# Shaping a nanobody against an archaeal plasmid stabilization protein

The target, a plasmid stabilization system protein from unclassified Candidatus Bathyarchaeota, possibly a single domain of it: MGSKLASFWTAKFTGTFKRGYKRLSGGVRRRVETAIEMLLSSKDPRKEGHRLHGPWEGCYSYEIGLKHRLIYKVEFERKEIEFLAVGTHKIY

The starting binder, a 124-residue nanobody: QVQLVESGGGLVQTGDSLRLSCAASGRTLSNRWMGWFRQAPGKERELVAAISGNSRLTYYADFAKGRFTISRDNAKNMLYLRMSSLKPEDTAVYYCAALGALSVYGIGKDDIYWGQGTQVTVSS

Backbone model:
Amino acid sequence: MGSKLASFWTAKFTGTFKRGYKRLSGGVRRRVETAIEMLLSSKDPRKEGHRLHGPWEGCYSYEIGLKHRLIYKVEFERKEIEFLAVGTHKIY
Amino acid sequence: QVQLVESGGGLVQTGDSLRLSCAASGRTLSNRWMGWFRQAPGKERELVAAISGNSRLTYYADFAKGRFTISRDNAKNMLYLRMSSLKPEDTAVYYCAALGALSVYGIGKDDIYWGQGTQVTVSS
Repeated sequence: MGSKLASFWTAKFTGTFKRGYKRLSGGVRRRVETAIEMLLSSKDPRKEGHRLHGPWEGCYSYEIGLKHRLIYKVEFERKEIEFLAVGTHKIY
Repeated sequence: QVQLVESGGGLVQTGDSLRLSCAASGRTLSNRWMGWFRQAPGKERELVAAISGNSRLTYYADFAKGRFTISRDNAKNMLYLRMSSLKPEDTAVYYCAALGALSVYGIGKDDIYWGQGTQVTVSS
């Protein structure tokens, strides 16, 4: 049993994320799930994505294939990652 | 087709330990989250514990934390639940399930495959 069995982070999901997730194909859903698992296991999830600015200030974007993005925010005090949206690049 | 078959249930006494097993047959599920649910008479089925495909992430319901341990062996297509310090309120039918990764957060519930269940009875 390795030290990686529990995640460093608790996941939270918004309604906007859930609606975007429902619209994804099964293949894209599997890739999103893999990305979320990686982020929750990361020592610093901010380093895995790109910092966003403007309306999304304080949030990060992780690329899912060529066309999709996963938007998230890291809450260090609560040890949480909040997953805000997922979909094509038009969700910005 | 995927079939999930639970075993290891039975009658035990308060304080005992018990290990449940779930054999998956048909399709390999090494990339899927797997989980244990339980259902007591007159109650809704509830999640007990879940584990990611690579075993790096786990989830436990509050009543299971510190007493139950989920594990898997992908080479054998097996899922396990080690239950210790059993209490009468742990009496239920325990079900093995193959999940989507977000099922533990109530997302993608239509993507769950169920086993037939194994009875656990804890006497006082």

The site combines a largely hydrophobic patch (Ala11, Phe13, Phe17, Tyr21, Ile36) with charged helical residues (Arg30, Glu33, Glu37). The binder's CDR3 loop covers the patch with Leu102, Tyr105 and Ile107, its CDR1 hydrogen-bonds to Glu37 through Trp33, and its CDR2 lies near the target's N-terminal stretch. Numbering is sequential along each chain, not by an antibody scheme.

All structures and outcomes here come from a prediction model, and none has been checked by experiment.

## CDR2 and the hydrophobic patch

What happens on changing the binder's serine 52 to alanine? Ser52 only grazes the target's Glu37. Predicted binding is essentially unchanged, and the starting design remains the running best. Ala52 makes no lasting contact, which suggests the hydroxyl contributes little.

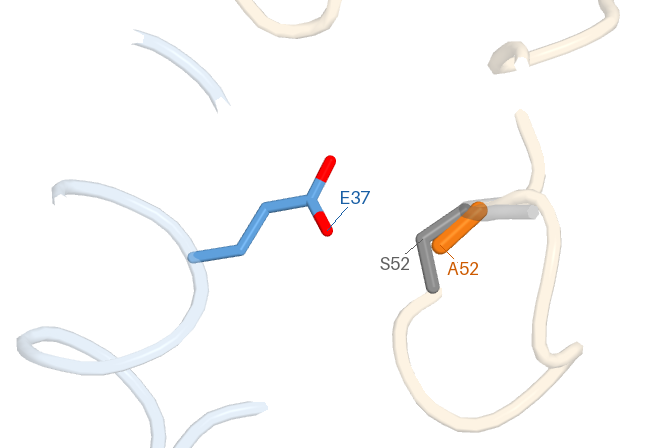
Serine 52 to alanine near Glu37, with the old side chain gray, the new one orange and target residues blue. Throughout, dashed lines are the polar contacts of just the one model drawn; the description keeps to bonds found in a majority of the models.

What about tyrosine 105 to arginine together with isoleucine 107 to valine? Tyr105 rests on the target's Ala11 and Phe13, and Ile107 on Phe13, Lys18 and Tyr21. The pair underperforms in silico, with no reliable binding pose. Adding charge and trimming a carbon could each spoil the hydrophobic cover, but their effects cannot be separated.

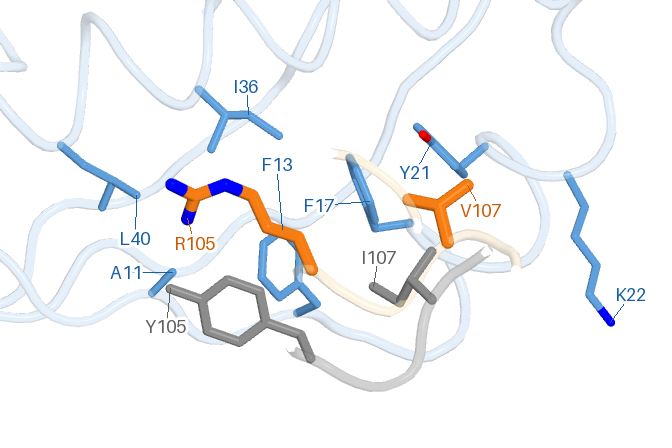
Tyrosine 105 to arginine and isoleucine 107 to valine, overlaid on the earlier pose near Ala11, Phe13 and Tyr21.

How does the binder take arginine 56 to glycine plus threonine 58 to methionine? Arg56 brushes the target's Ala6, and Thr58 its Leu5 and Ala6. This design is predicted to bind more tightly and becomes the running best. Gly56 has no stable contact and Met58 just reaches Lys4 and Leu5, but the binder's Ser55 gains a hydrogen bond to Glu37. The benefit may therefore come from how the loop settles.

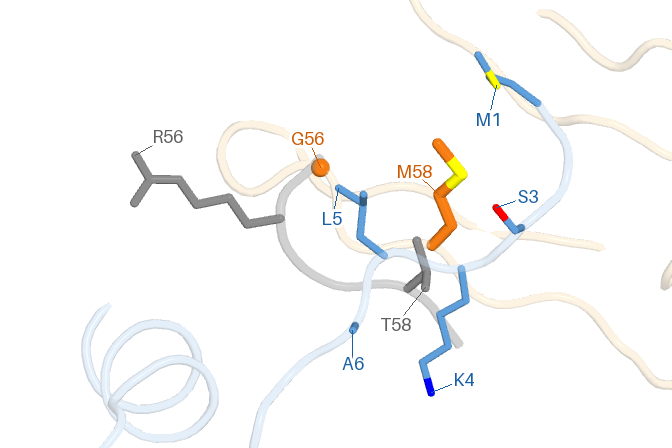
Arginine 56 to glycine and threonine 58 to methionine beside Lys4, Leu5 and Ala6.

What does leucine 102 to methionine do? Leu102 nestles among the target's Phe13, Phe17, Tyr21 and Ile36. The variant is far less likely to bind, by the model, which cannot place it with confidence. Methionine is also hydrophobic, so this pocket probably cares about shape as well.

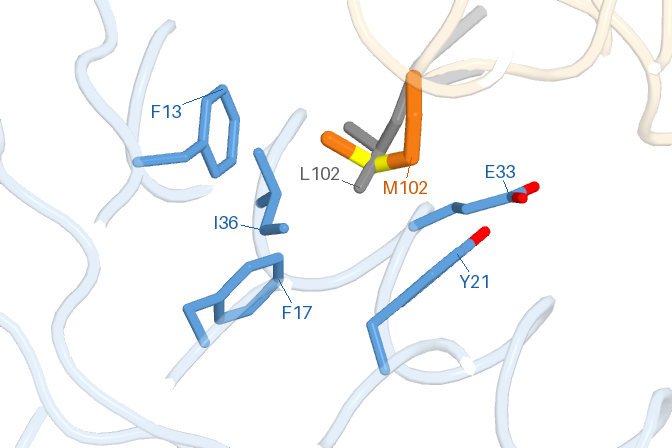
Leucine 102 to methionine among Phe13, Phe17, Tyr21 and Ile36.

And isoleucine 107 to glutamine? Ile107 lies against the target's Phe13, Lys18 and Tyr21. Predicted binding is much weaker, and no dependable pose emerges. A polar amide is presumably a poor partner for two aromatic rings and the carbon stem of a lysine.

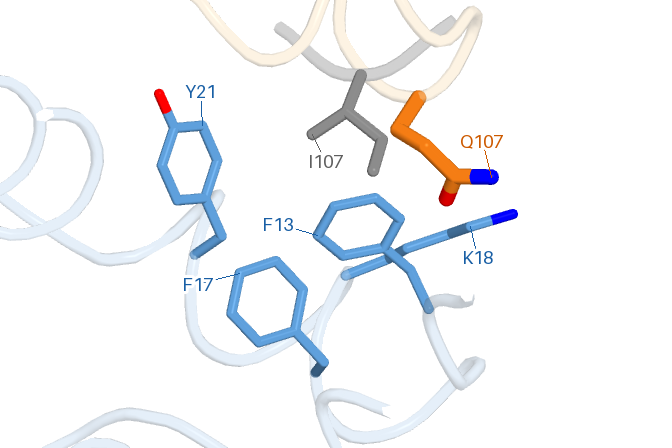
Isoleucine 107 to glutamine, overlaid on the earlier pose near Phe13, Lys18 and Tyr21.

Where does methionine 58 to leucine lead? Met58 skims the target's Lys4 and Leu5. The two designs come out level in the prediction, so methionine stays. Leu58 touches the same residues and Ser3 just as lightly, suggesting that this edge asks for no precise fit.

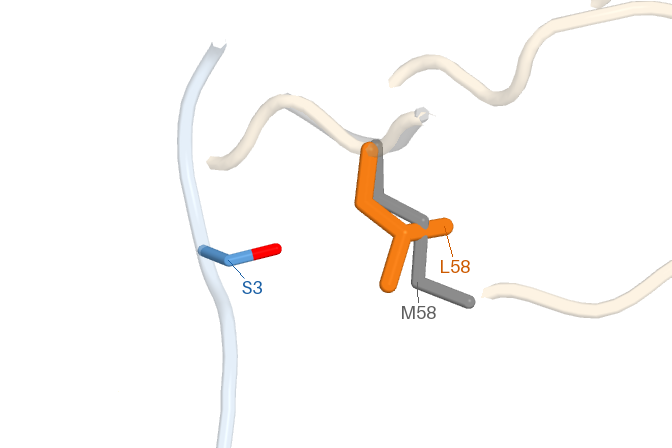
Methionine 58 to leucine near Ser3, with the old binder overlaid on the new pose.

## Around Glu33 and Glu37

What follows from alanine 101 to isoleucine? Ala101 sits against the target's Glu33 and hydrogen-bonds to it through the backbone. The substitution outperforms in silico and joins the running best. The pose shifts: Ile101 gives up that bond but contacts both Glu33 and Glu37, and Leu102 now reaches Glu33. The binder's Arg32 also moves away from the target's Arg30, so fuller packing and less repulsion may both help.

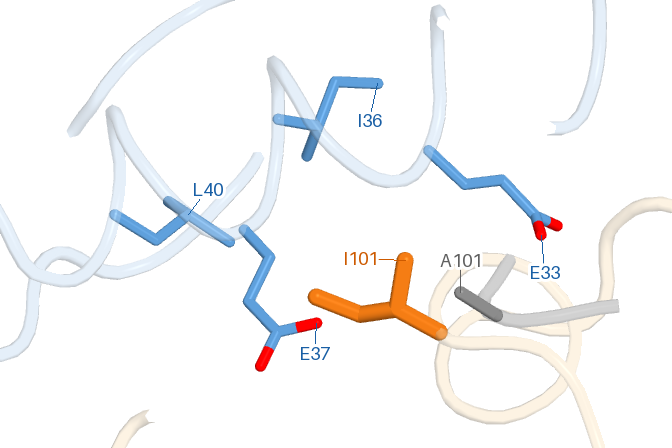
Alanine 101 to isoleucine beside Glu33, Ile36, Glu37 and Leu40.

How do leucine 57 to valine and methionine 58 to serine fare together? Leu57 now leans on the target's Phe8 and Ser41, while Met58 has no persistent partner. The design falls far behind in the prediction and lacks a trustworthy pose. A shorter reach at 57 is a plausible cause, though this round does not isolate it.

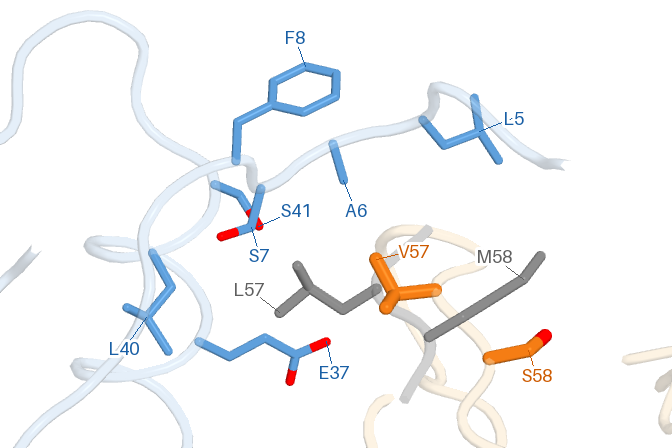
Leucine 57 to valine and methionine 58 to serine near Phe8, Leu40 and Ser41.

What of serine 52 to threonine with isoleucine 101 to methionine? Ser52 lightly touches the target's Glu37, and Ile101 lies across Glu33 and Glu37. The combination is predicted to bind more weakly. Thr52 holds no contact, while Met101 adds Ile36 and restores the backbone bond to Glu33. However, the binder's Trp33 loses its packing on Glu37, Leu102 leaves Glu33, and Arg32 returns close to the target's Arg30. Those costs, from either substitution, may outweigh the gains.

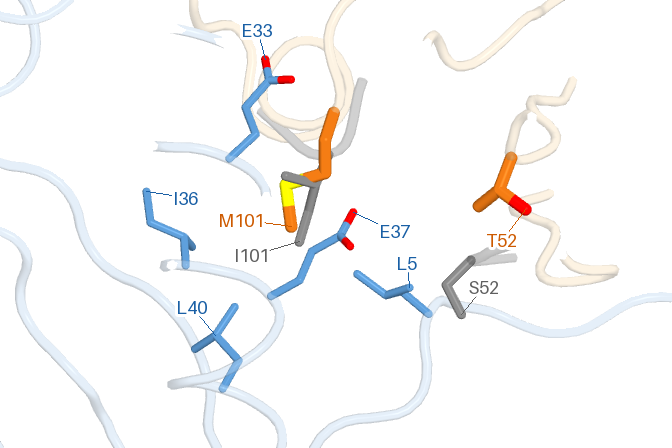
Serine 52 to threonine and isoleucine 101 to methionine near Glu33, Ile36 and Glu37.

What comes of leucine 57 to isoleucine alone? Leu57 contacts the target's Phe8 and Ser41. The isomer underperforms in silico. Ile57 keeps Phe8 but trades Ser41 for Leu5. Like valine, it branches next to the backbone, which may hinder its reach toward the helix.

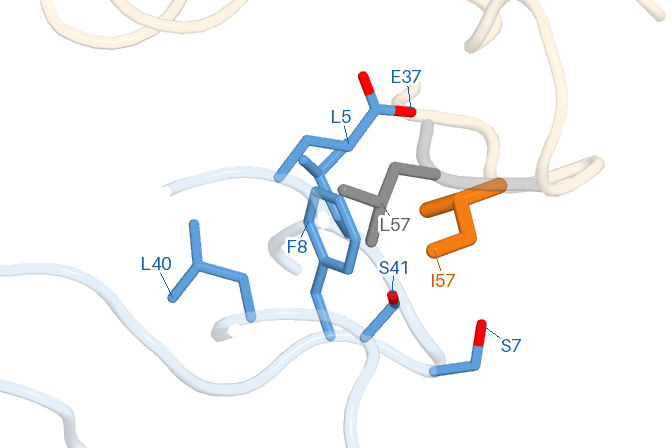
Leucine 57 to isoleucine among Leu5, Phe8 and Ser41.

How about glycine 100 to alanine? Gly100 makes only glancing contact with the target's Glu33. By the model, this variant is less likely to bind. Ala100 presses on Glu33 and the pose moves. Perhaps a methyl group disturbs the fit while offering the carboxylate nothing in return.

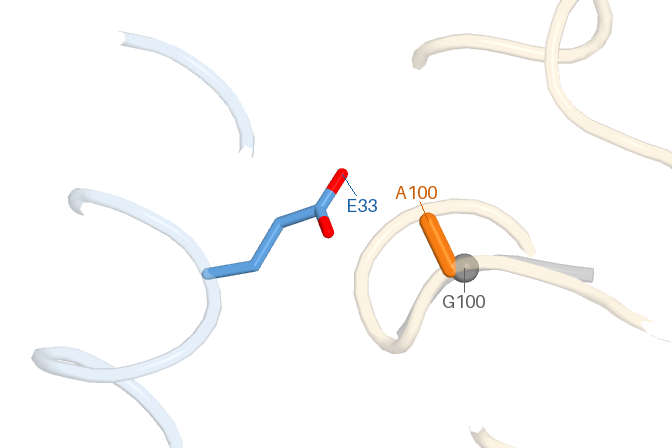
Glycine 100 to alanine beside Glu33.

What happens with serine 52 to isoleucine and isoleucine 107 to serine? Ser52 is at the fringe of the target's Glu37, and Ile107 covers Phe13, Lys18 and Tyr21. This pair comes out far behind in the prediction, which finds no convincing pose. Losing hydrophobic bulk at 107 would fit the glutamine result, although Ile52 may share the blame.

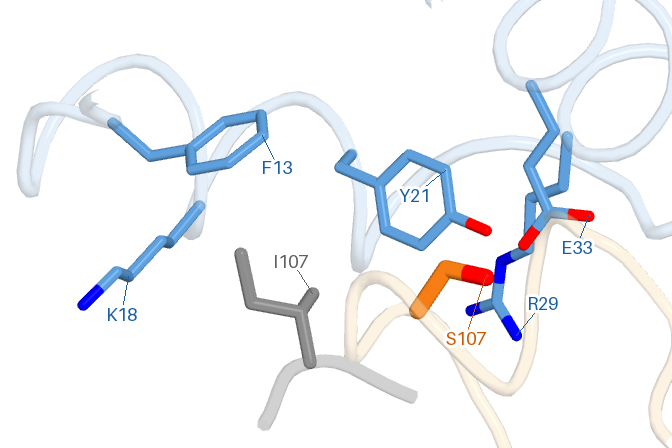
Isoleucine 107 to serine, overlaid on the earlier pose near Phe13, Lys18 and Tyr21.

And serine 52 to asparagine with asparagine 54 to leucine? Both original residues brush the target's Glu37. The result is predicted to bind much more weakly. Asn52 still grazes Glu37, Leu54 has no regular partner, and Ser55 loses its hydrogen bond to Glu37. One or both substitutions may unsettle the turn that positions Ser55.

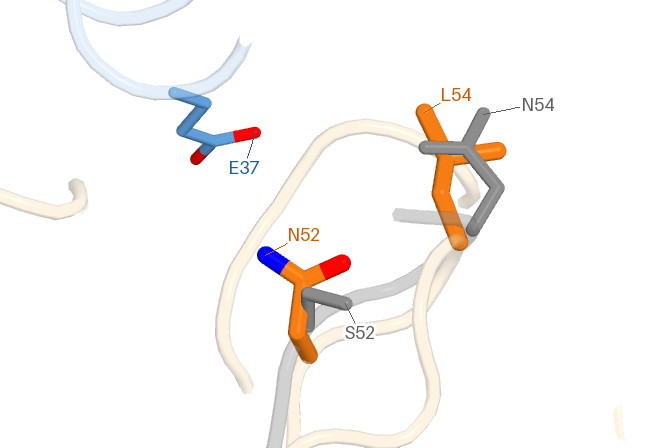
Serine 52 to asparagine and asparagine 54 to leucine near Glu37.

## The pocket and its rim

What does leucine 102 to isoleucine change? Leu102 touches the target's Phe13, Phe17, Tyr21, Glu33 and Ile36. The variant comes out behind in the prediction. Ile102 keeps all those partners and Ile101 gains Ile36, so the contacts do not explain the loss. As with methionine, shape may be the issue.

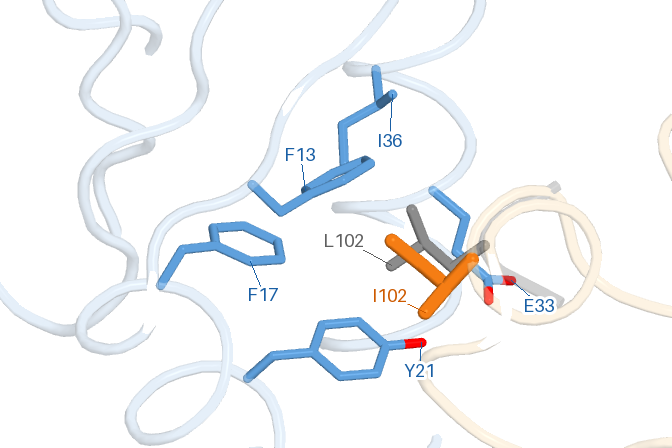
Leucine 102 to isoleucine among Phe13, Phe17, Tyr21, Glu33 and Ile36.

Where does glycine 100 to arginine take the design? Gly100 scarcely meets the target's Glu33. Arginine makes it more likely to bind, by the model, and is carried into the running best. In a shifted pose, Arg100 lies against Arg30 and Glu33 and forms a salt bridge with the latter. That pairing, which alanine cannot offer, seems to outweigh the nearby positive charge of Arg30.

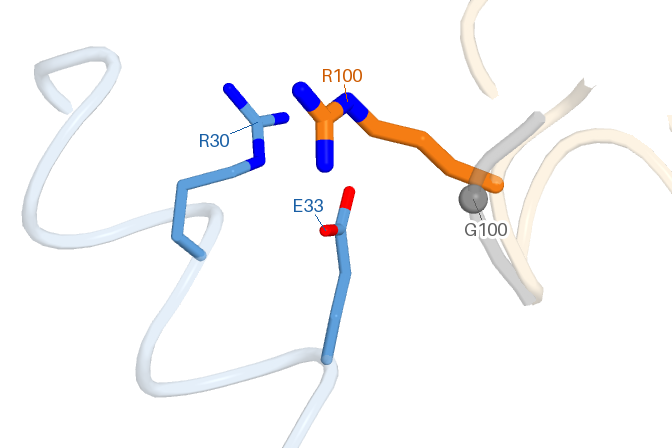
Glycine 100 to arginine beside Arg30 and Glu33.

What about returning glycine 56 to arginine? Gly56 skims the target's Lys4 and Phe8. The prediction is about even, and glycine is kept. Arg56 makes a backbone hydrogen bond to Ser7, but Ser55 loses its bond to Glu37, and neither Ser55 nor Trp33 packs there any longer. Gain and losses may roughly cancel.

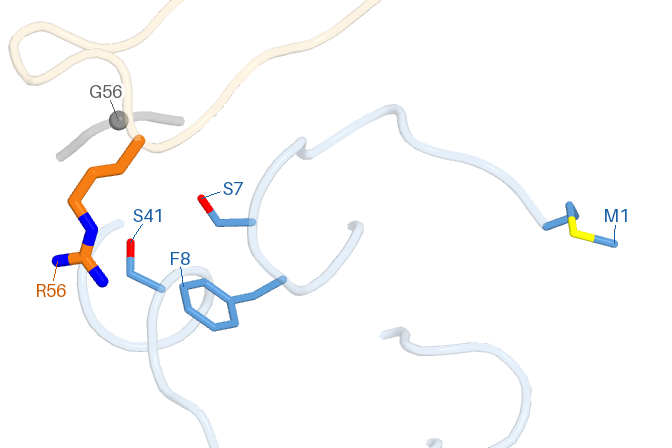
Glycine 56 to arginine near Ser7, Phe8 and Ser41.

How does glycine 108 to valine play out? Gly108 has no consistent contact with the target. Predicted binding hardly moves, so the running best stands. Val108 settles on the target's Tyr21 and Arg100 hydrogen-bonds to that tyrosine, but the binder's Asp110 loses a salt bridge to Arg29, apparently an even trade.

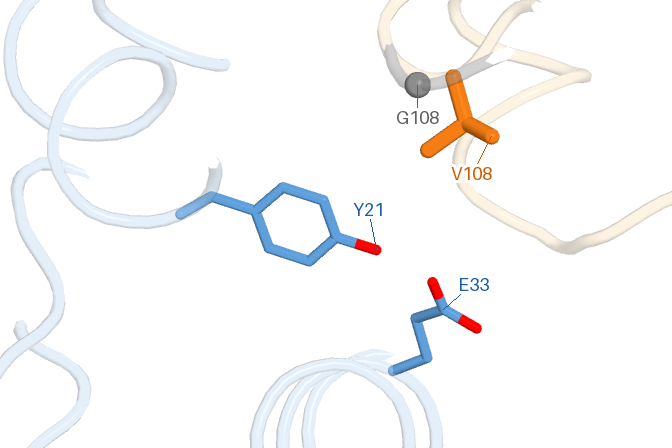
Glycine 108 to valine near Tyr21 and Glu33.

What results from leucine 102 to lysine? Leu102 sits in the pocket formed by the target's Phe13, Phe17, Tyr21 and Ile36. Lysine underperforms in silico and contacts only Glu33, probably because its charge is unwelcome in the pocket. Tyr105 gains Leu40 and Ile107 gains Phe17, but Trp33 loses packing on Glu37, Arg100 loses packing on Glu33, and the Asp110 bridge to Arg29 breaks.

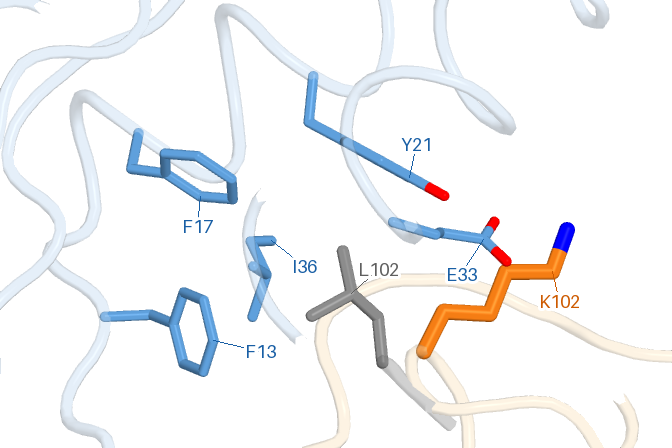
Leucine 102 to lysine near Phe13, Phe17, Tyr21, Glu33 and Ile36.

## The whole interface

The best design overall carries arginine 56 to glycine, threonine 58 to methionine, glycine 100 to arginine and alanine 101 to isoleucine. It is predicted to bind far more tightly than the start, with a confidently modelled interface.

Its sequence: QVQLVESGGGLVQTGDSLRLSCAASGRTLSNRWMGWFRQAPGKERELVAAISGNSGLMYYADFAKGRFTISRDNAKNMLYLRMSSLKPEDTAVYYCAALRILSVYGIGKDDIYWGQGTQVTVSS

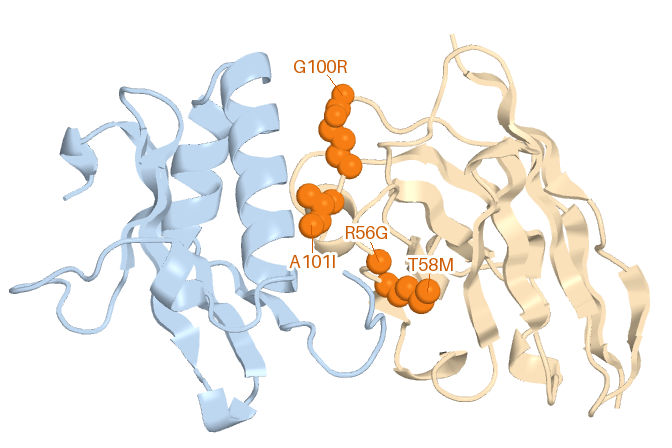
The final complex, target pale blue and binder pale orange, with side chains that differ from the start as orange spheres.

The predictions favor a close hydrophobic fit at the center: binder Leu102 in the pocket of Phe13, Phe17, Tyr21 and Ile36, flanked by Ile107 and the ring of Tyr105. Around it, they favor isoleucine at 101 across the target's Glu33 and Glu37, arginine at 100 pairing with Glu33, and leucine at 57 against Phe8, Glu37 and Leu40. The binder's Trp33 and Ser55 supply hydrogen bonds to Glu37, and its Asp110 pairs with Arg29.

Positions 56, 58 and 108 tolerate the single substitutions tried, as does 52 with alanine. The model argues against polar or charged residues at 102 and 107, alanine at 100, and replacing either leucine, 57 or 102, even with its isomer.